Designing a helical minibinder against an HPt domain

A binder at this site has to cover a greasy patch of methionine and phenylalanine side chains while accommodating the charged and polar groups around it. The target is an HPt domain-containing protein from an unclassified Bacteroidota, and the starting binder has 72 residues and two helices. Every structure here is computed, and every verdict on binding comes from assessing those predicted interfaces, not from measurement.

Target sequence: MIQLDLSYLQTISRGDQTFIKEMLTMFLTTTFPELTELKQHAASQSLDMLGSTAHKMKAPIQILGVPVVSDLVLEIETIGKFHVGADSLPQKIELLEGYLKELENQINAILKA

Starting binder: QPYAAVFAYIRVLLRLEGRYERRLRELRRRGRDRRRDRREERELEALIRAVQTAIFEILADALQDERRREDQ

Computed backbone of the complex, before any changes:
Amino acid sequence: MIQLDLSYLQTISRGDQTFIKEMLTMFLTTTFPELTELKQHAASQSLDMLGSTAHKMKAPIQILGVPVVSDLVLEIETIGKFHVGADSLPQKIELLEGYLKELENQINAILKA
Amino acid sequence: QPYAAVFAYIRVLLRLEGRYERRLRELRRRGRDRRRDRREERELEALIRAVQTAIFEILADALQDERRREDQ
């Protein structure tokens, strides 16, 4: 189970819940379309585009302080950049989707509070 | 636009930085008590640096992707 860590966002915003909720909402609205792009590029074996899409996903995930997800995105980006290890992409993308859905559930709980 | 999400994050972070910079300018304009005003100024300066660091890290990642596209 992965856990969202808001300590960084709370520190830089002085606990401003409106700012934190805005950042979390933006994460959901940007990251899931990028996951969809990532799956499309994997299915079409477009490794350069897959690498570029994974690269765009890194900074938003790093802001949420979830290193296991950040590391997985970096692995996927590296496969796309160097064209090595592509056979592992289906499993890695499925794992990433599972992590992002866990984060989505945690974020939605926060947005309702 | 391939960097729309990156720019959305930067825009929100710049808004936060601007709020802290305005408060800092206000404190400096009013004059200062010896301890409380200096503590608030140091806190705001640290927050501004933290926000700027977050912006820089996002930009650095975007610049790394741009160089990959240019190094064909």

Each variant is made from, and compared with, the baseline: the best design so far. Changes always refer to the binder.

The first variant is Y9F/R68M. In the first helix, Tyr9 lies against target Met23, Met26, Pro60 and Ile63 and hydrogen-bonds to the Phe27 backbone; Arg68, in the second, only grazes the target. From what the model says, the pair likely has little effect on binding, and the baseline stays. Phe9 loses the hydrogen bond but adds contact with target Phe27, which may compensate, while Met68 meets target Lys81.

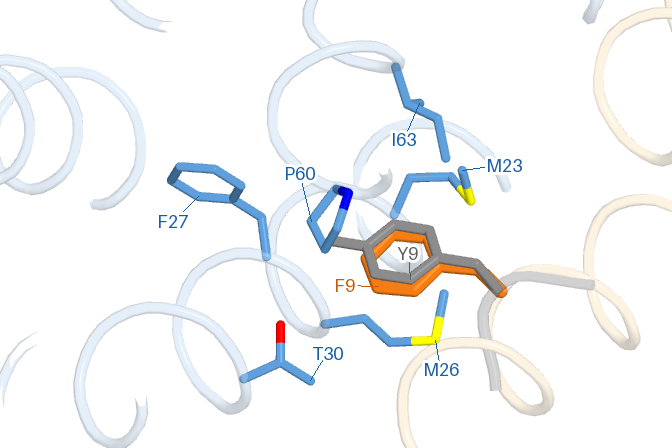
Y9F near target Met23, Met26, Phe27 and Pro60, with the old side chain gray, the new one orange and target residues blue. Throughout, dashed lines are the polar contacts of just the one model drawn; some don't hold up in repeat predictions, and the text doesn't count them.

Next is V12I/A62Y. Val12 sits against target Phe19, Glu22, Met23 and Met26, and Ala62 has no lasting partner. In this model, the variant appears better at binding, and it becomes the baseline. Ile12 keeps the same neighbors and Tyr62 finds no steady contact, while binder Tyr9 gains a hydrogen bond to target Thr30. Isoleucine's extra carbon may fill the greasy patch better, though neither change is tested alone.

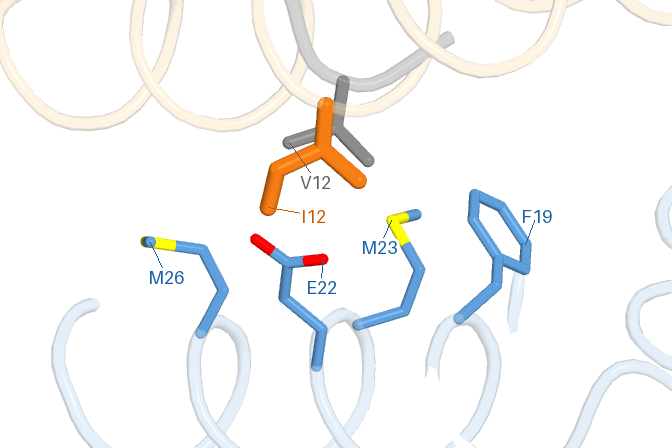
V12I among target Phe19, Glu22, Met23 and Met26.

Y20N replaces a ring that rests on target Ile12 and Arg14 and hydrogen-bonds to the Ile12 and Ser13 backbone. The modeled change appears to impair binding severely. No reliable bound arrangement emerges. Asparagine can form hydrogen bonds, but probably lacks the reach and broad face needed here.

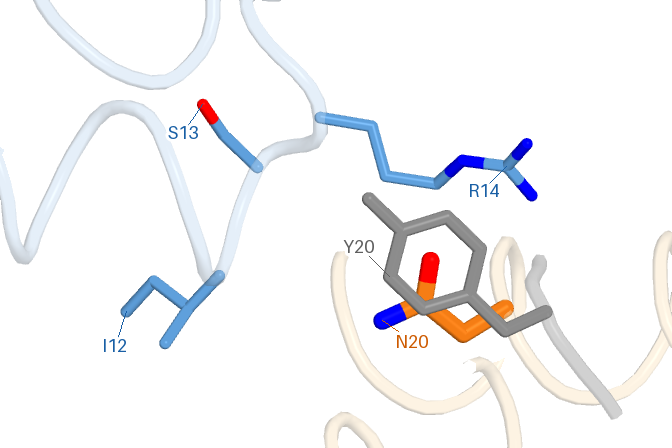
Y20N beside target Ile12, Ser13 and Arg14.

In A5R/L47A/A54Y, the original Ala5 touches target Thr30, Leu47 lies against target Ile12 and Arg14, and Ala54 brushes target Tyr8. This variant is predicted to bind worse. Arg5 gains a salt bridge to target Glu37 and Tyr54 reaches target Tyr8, Ala59 and Ile63, but Ala47 loses target Ile12. That lost hydrophobic contact may outweigh the gains, or the larger residues may fit awkwardly.

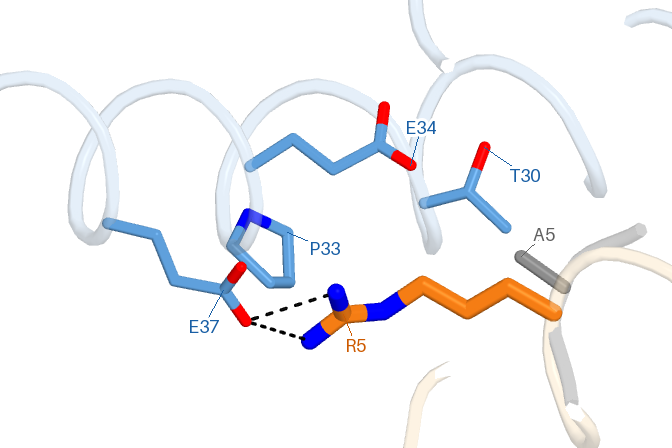
A5R near target Thr30, Glu34 and Glu37.

A5S/A50F alters Ala5, next to target Thr30, and Ala50, which skims target Tyr8 and Ile12. From what the model says, this likely diminishes binding greatly. The binder has no dependable placement. A phenyl ring may be too large at position 50, although the serine could also contribute.

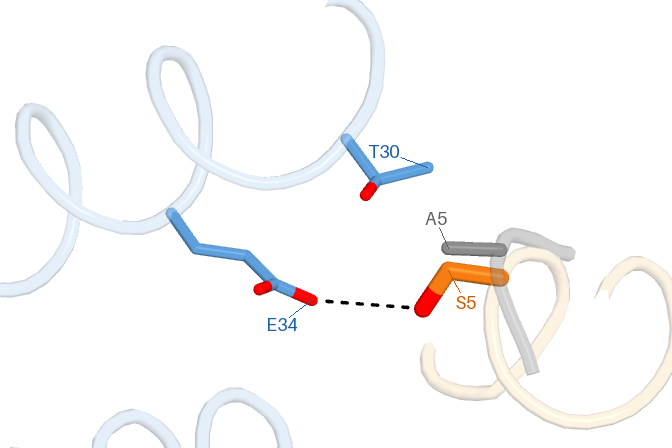
A5S near target Thr30 and Glu34.

R15H/R69Y exchanges Arg15, salt-bridged to target Glu22, and Arg69, which hardly reaches target Ser52. In this model, the binder appears worse at binding. Tyr69 meets target His55, but His15 has no steady partner and binder Asp65 loses its hydrogen bond to target Ser52. Shorter and mostly uncharged, histidine is probably a poor substitute opposite glutamate.

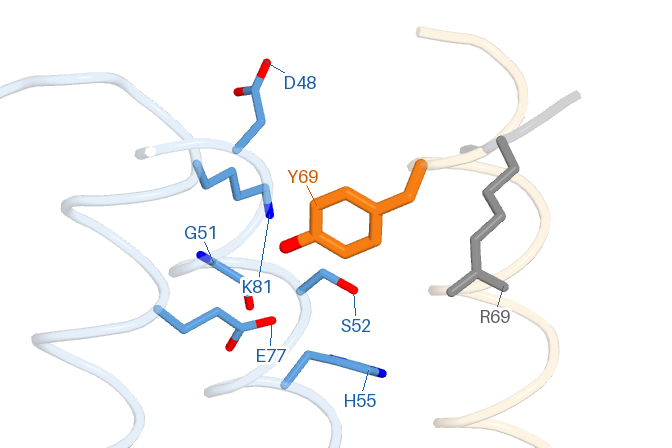
R69Y near target Ser52 and His55.

A8V/Y9F changes Ala8, against target Met26, and Tyr9, which now hydrogen-bonds to both Thr30 and the Phe27 backbone of the target. As modeled, the pair appears to impair binding. Val8 still touches Met26, while Phe9 keeps much of its greasy surroundings but neither hydrogen bond. Since Y9F was tolerated earlier, the cost may lie in the newer Thr30 bond or in valine's bulk.

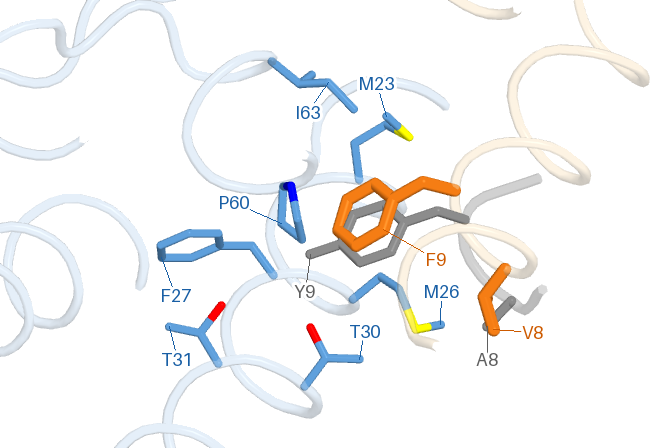
A8V and Y9F near target Met23, Met26, Phe27 and Thr30.

E40D/Q64L/D65L involves a salt bridge from Glu40 to target Arg14, a contact from Gln64 to target His55, and a hydrogen bond from Asp65 to target Ser52. The prediction is weaker binding. Asp40 and Leu64 lack steady partners, and Leu65 rests on His55 instead. Aspartate seems too short for the bridge, and leucine's side chain cannot hydrogen-bond.

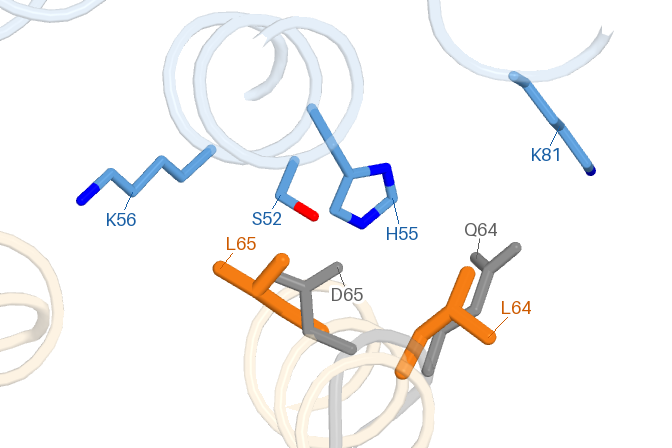
Q64L and D65L near target Ser52, His55 and Lys56.

R68S shortens an arginine that only brushes target Asp48 and Ser52. From what the model says, it likely leaves binding about the same, so the baseline stands. Ser68 makes no lasting contact, and although a few contacts slip elsewhere, this position seems to contribute little.

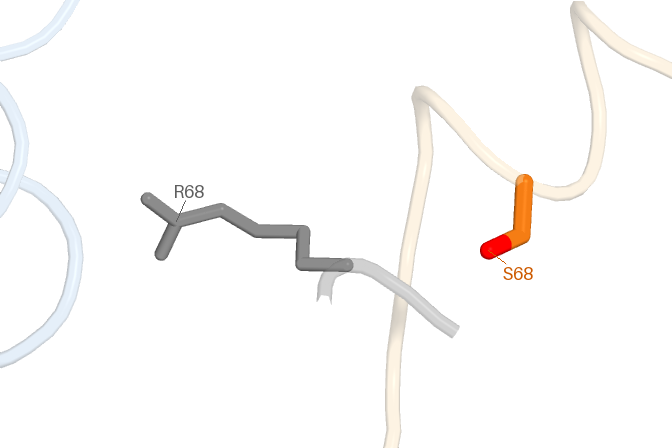
R68S, with the old binder overlaid on the new pose and no target residue near enough to draw.

I12A/L47Y/A54G alters binder Ile12 on the target's Phe19 and methionines, Leu47 against target Ile12 and Arg14, and Ala54 near target Tyr8. In this model, the variant appears far worse at binding. No convincing complex forms. Alanine could leave a cavity, tyrosine could crowd its neighbors and glycine could loosen the helix; these effects cannot be separated.

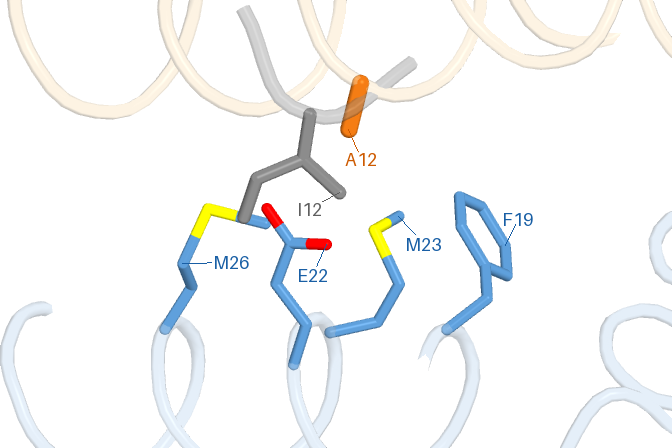
I12A among target Phe19, Glu22, Met23 and Met26.

Y9F/R15I changes Tyr9, with its hydrogen bonds to target Phe27 and Thr30, and Arg15, paired with target Glu22. The modeled combination appears to impair binding drastically. The binder's position becomes uncertain, perhaps because neighboring polar anchors disappear together.

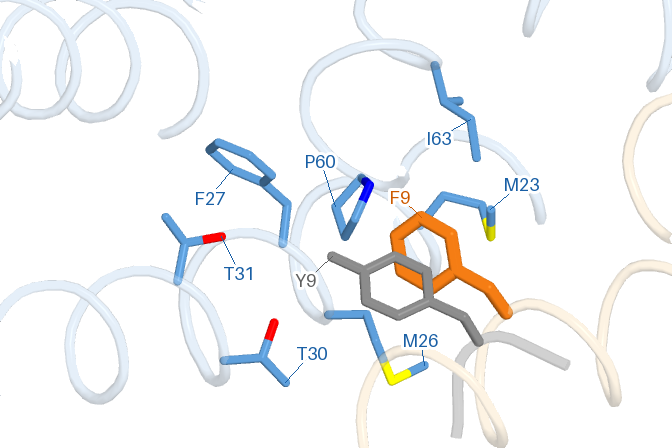
Y9F near target Met23, Met26, Phe27, Thr30 and Pro60.

In R19Q/D65S, the outgoing Arg19 forms a salt bridge with target Asp16, and Asp65 hydrogen-bonds to target Ser52. This variant is expected to bind less well. Gln19 scarcely reaches Asp16, and Ser65 touches target Lys56 instead of Ser52. Losing the charge pair is a plausible cause, though either change may matter.

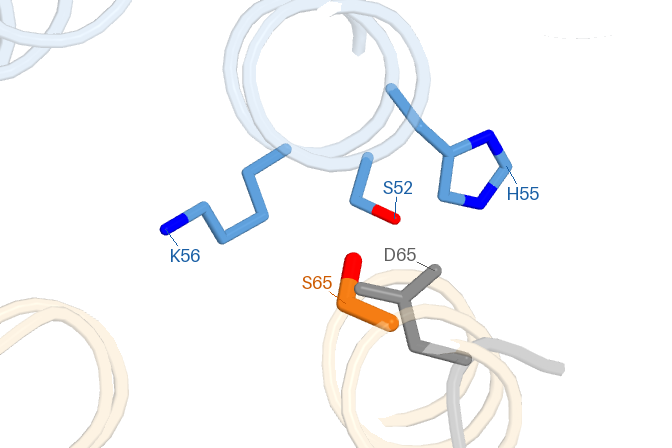
D65S near target Ser52, His55 and Lys56.

L16M/D65E/R68K replaces Leu16, against target Ser13 and Phe19, Asp65, bonded to target Ser52, and Arg68, at the interface's fringe. From what the model says, this likely diminishes binding sharply. No trustworthy pose remains, so there are no new contacts to explain why such conservative substitutions cost so much.

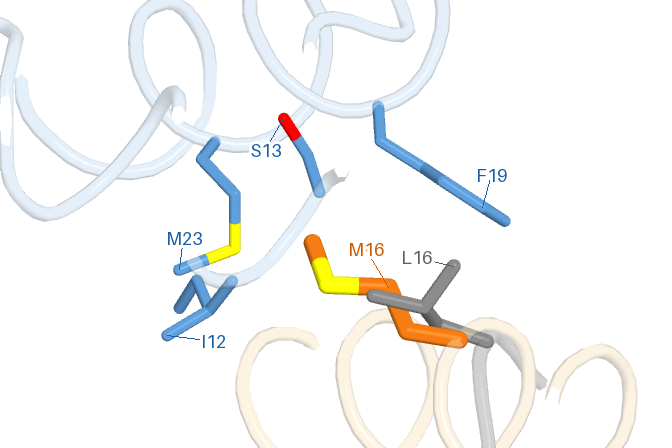
L16M near target Ile12, Ser13 and Phe19.

L13F/Y20H changes Leu13, which touches target Phe19, and Tyr20, which lies along target Ile12, Ser13 and Arg14. In this model, the pair appears to leave the binder better at binding, and it becomes the baseline. Phe13 extends to target Met23 and Ile63. His20 keeps the hydrogen bond to the target's Ile12 backbone and rests on Ser13 and Arg14. Unlike asparagine, it preserves an aromatic ring, which may be why it fits.

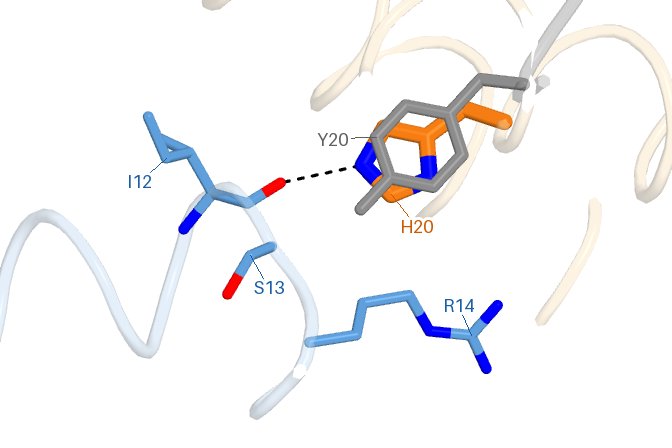
Y20H beside target Ile12, Ser13 and Arg14.

In L16M/D61A, Leu16 starts against target Ile12, Ser13 and Phe19, while Asp61 touches target His55 and shares a backbone hydrogen bond with it. As modeled, the pair appears to weaken binding. Met16 loses target Ile12, and Ala61 only grazes His55. Both variants containing Met16 fare poorly, hinting that branched leucine fits better, though neither isolates it.

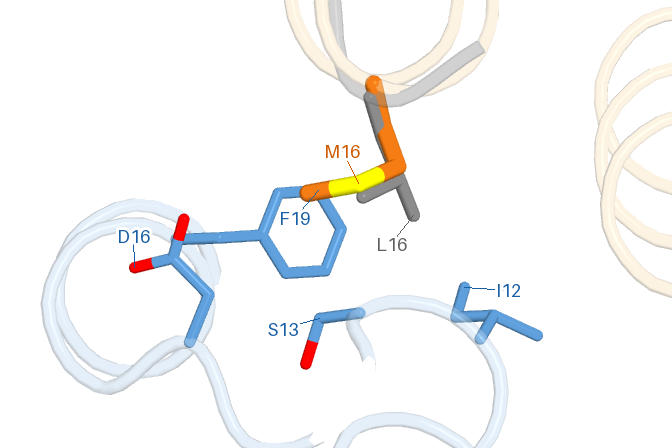
L16M near target Ile12, Ser13, Asp16 and Phe19.

A8G removes the methyl group that touches target Met26. This variant is predicted to bind better and becomes the baseline. Gly8 has little contact with Met26, so no new interaction explains the gain. Glycine usually destabilizes helices, but here it may let the surfaces settle closer, consistent with the poorer showing of the Val8 variant.

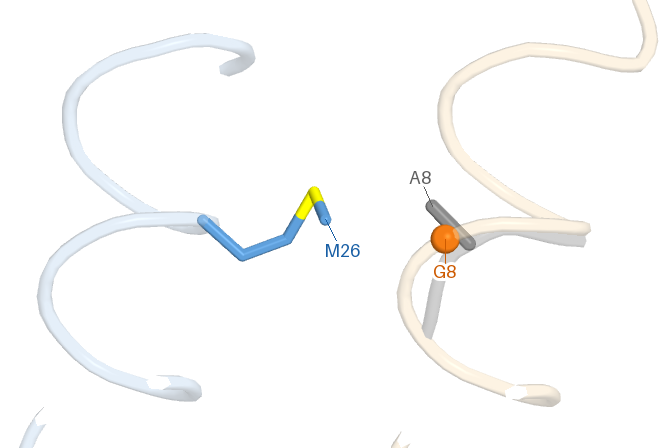
A8G beside target Met26.

F13L/D61A/D65H alters Phe13, against target Phe19, Met23 and Ile63, along with Asp61 and Asp65, hydrogen-bonded to target His55 and Ser52 respectively. From what the model says, this likely enhances binding, and it is carried forward. Leu13 keeps Phe19 and Met23, Ala61 rests on His55, and His65 hydrogen-bonds to target Ser52 and Lys56 while touching Thr53. That broader contact may drive the gain, but the changes come together. Evidently neither Phe13 nor Asp61 is indispensable.

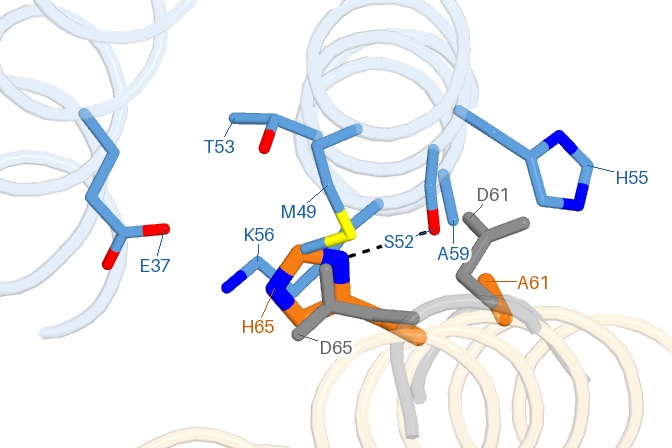
D61A and D65H near target Ser52, Thr53, His55 and Lys56, with the old binder overlaid on the new pose.

Y9K replaces the tyrosine that lies among target Met23, Met26, Thr30 and Pro60 and hydrogen-bonds to Phe27 and Thr30. In this model, the binder appears worse at binding. It adopts a different pose in which Lys9 has no steady partner, probably because a charged, flexible chain suits this greasy site poorly.

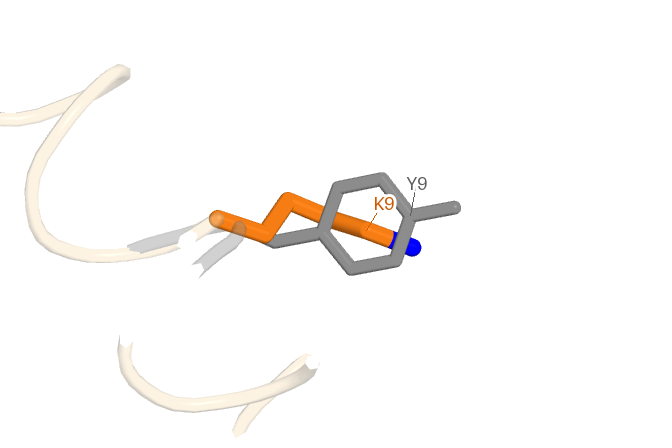
Y9K, with the old binder overlaid on the new pose and no target residue near enough to draw.

The best design carries A8G/V12I/Y20H/D61A/A62Y/D65H, with position 13 back to leucine. It is predicted to bind far better than the start, through a confidently modeled interface.

Final binder: QPYAAVFGYIRILLRLEGRHERRLRELRRRGRDRRRDRREERELEALIRAVQTAIFEILAAYLQHERRREDQ

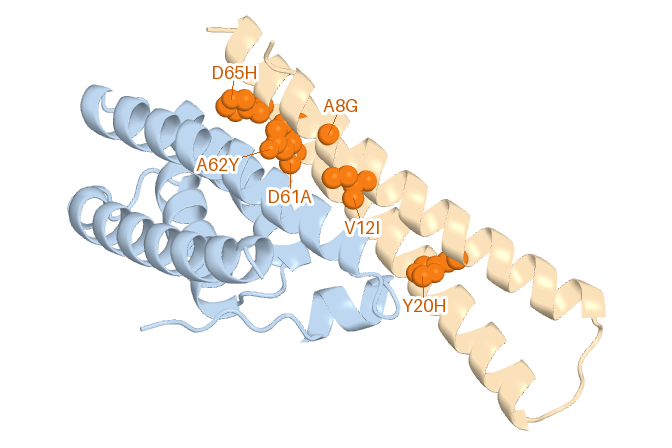
The final complex, with the target pale blue, the binder pale orange and side chains that differ from the start as orange spheres.

The predictions favor a hydrophobic center on the binder's first helix. Binder Tyr9, Ile12, Leu13 and Leu16 cover the patch around target Phe19, Met23 and Met26. Position 9 suits an aromatic ring, preferably with a hydroxyl for target Thr30, and position 8 does best with glycine. Binder position 20 favors a hydrogen-bonding ring beside target Ile12 through Arg14, with binder Leu47 covering the same stretch.

Around this center, the predictions favor long, charged side chains: binder Arg15 for target Glu22, binder Arg19 for target Asp16, and binder Glu40 for target Arg14. Farther along, binder His65 suits target Ser52 and Lys56, and binder Tyr62 ends up hydrogen-bonded to target Glu34, while position 68 seems tolerant.

The clearest things to avoid are lysine at binder position 9 and asparagine at 20. Evidence from combined changes also argues against breaking the salt bridges, shrinking positions 12 or 47, placing methionine at 16, or adding bulk at 8 or 50.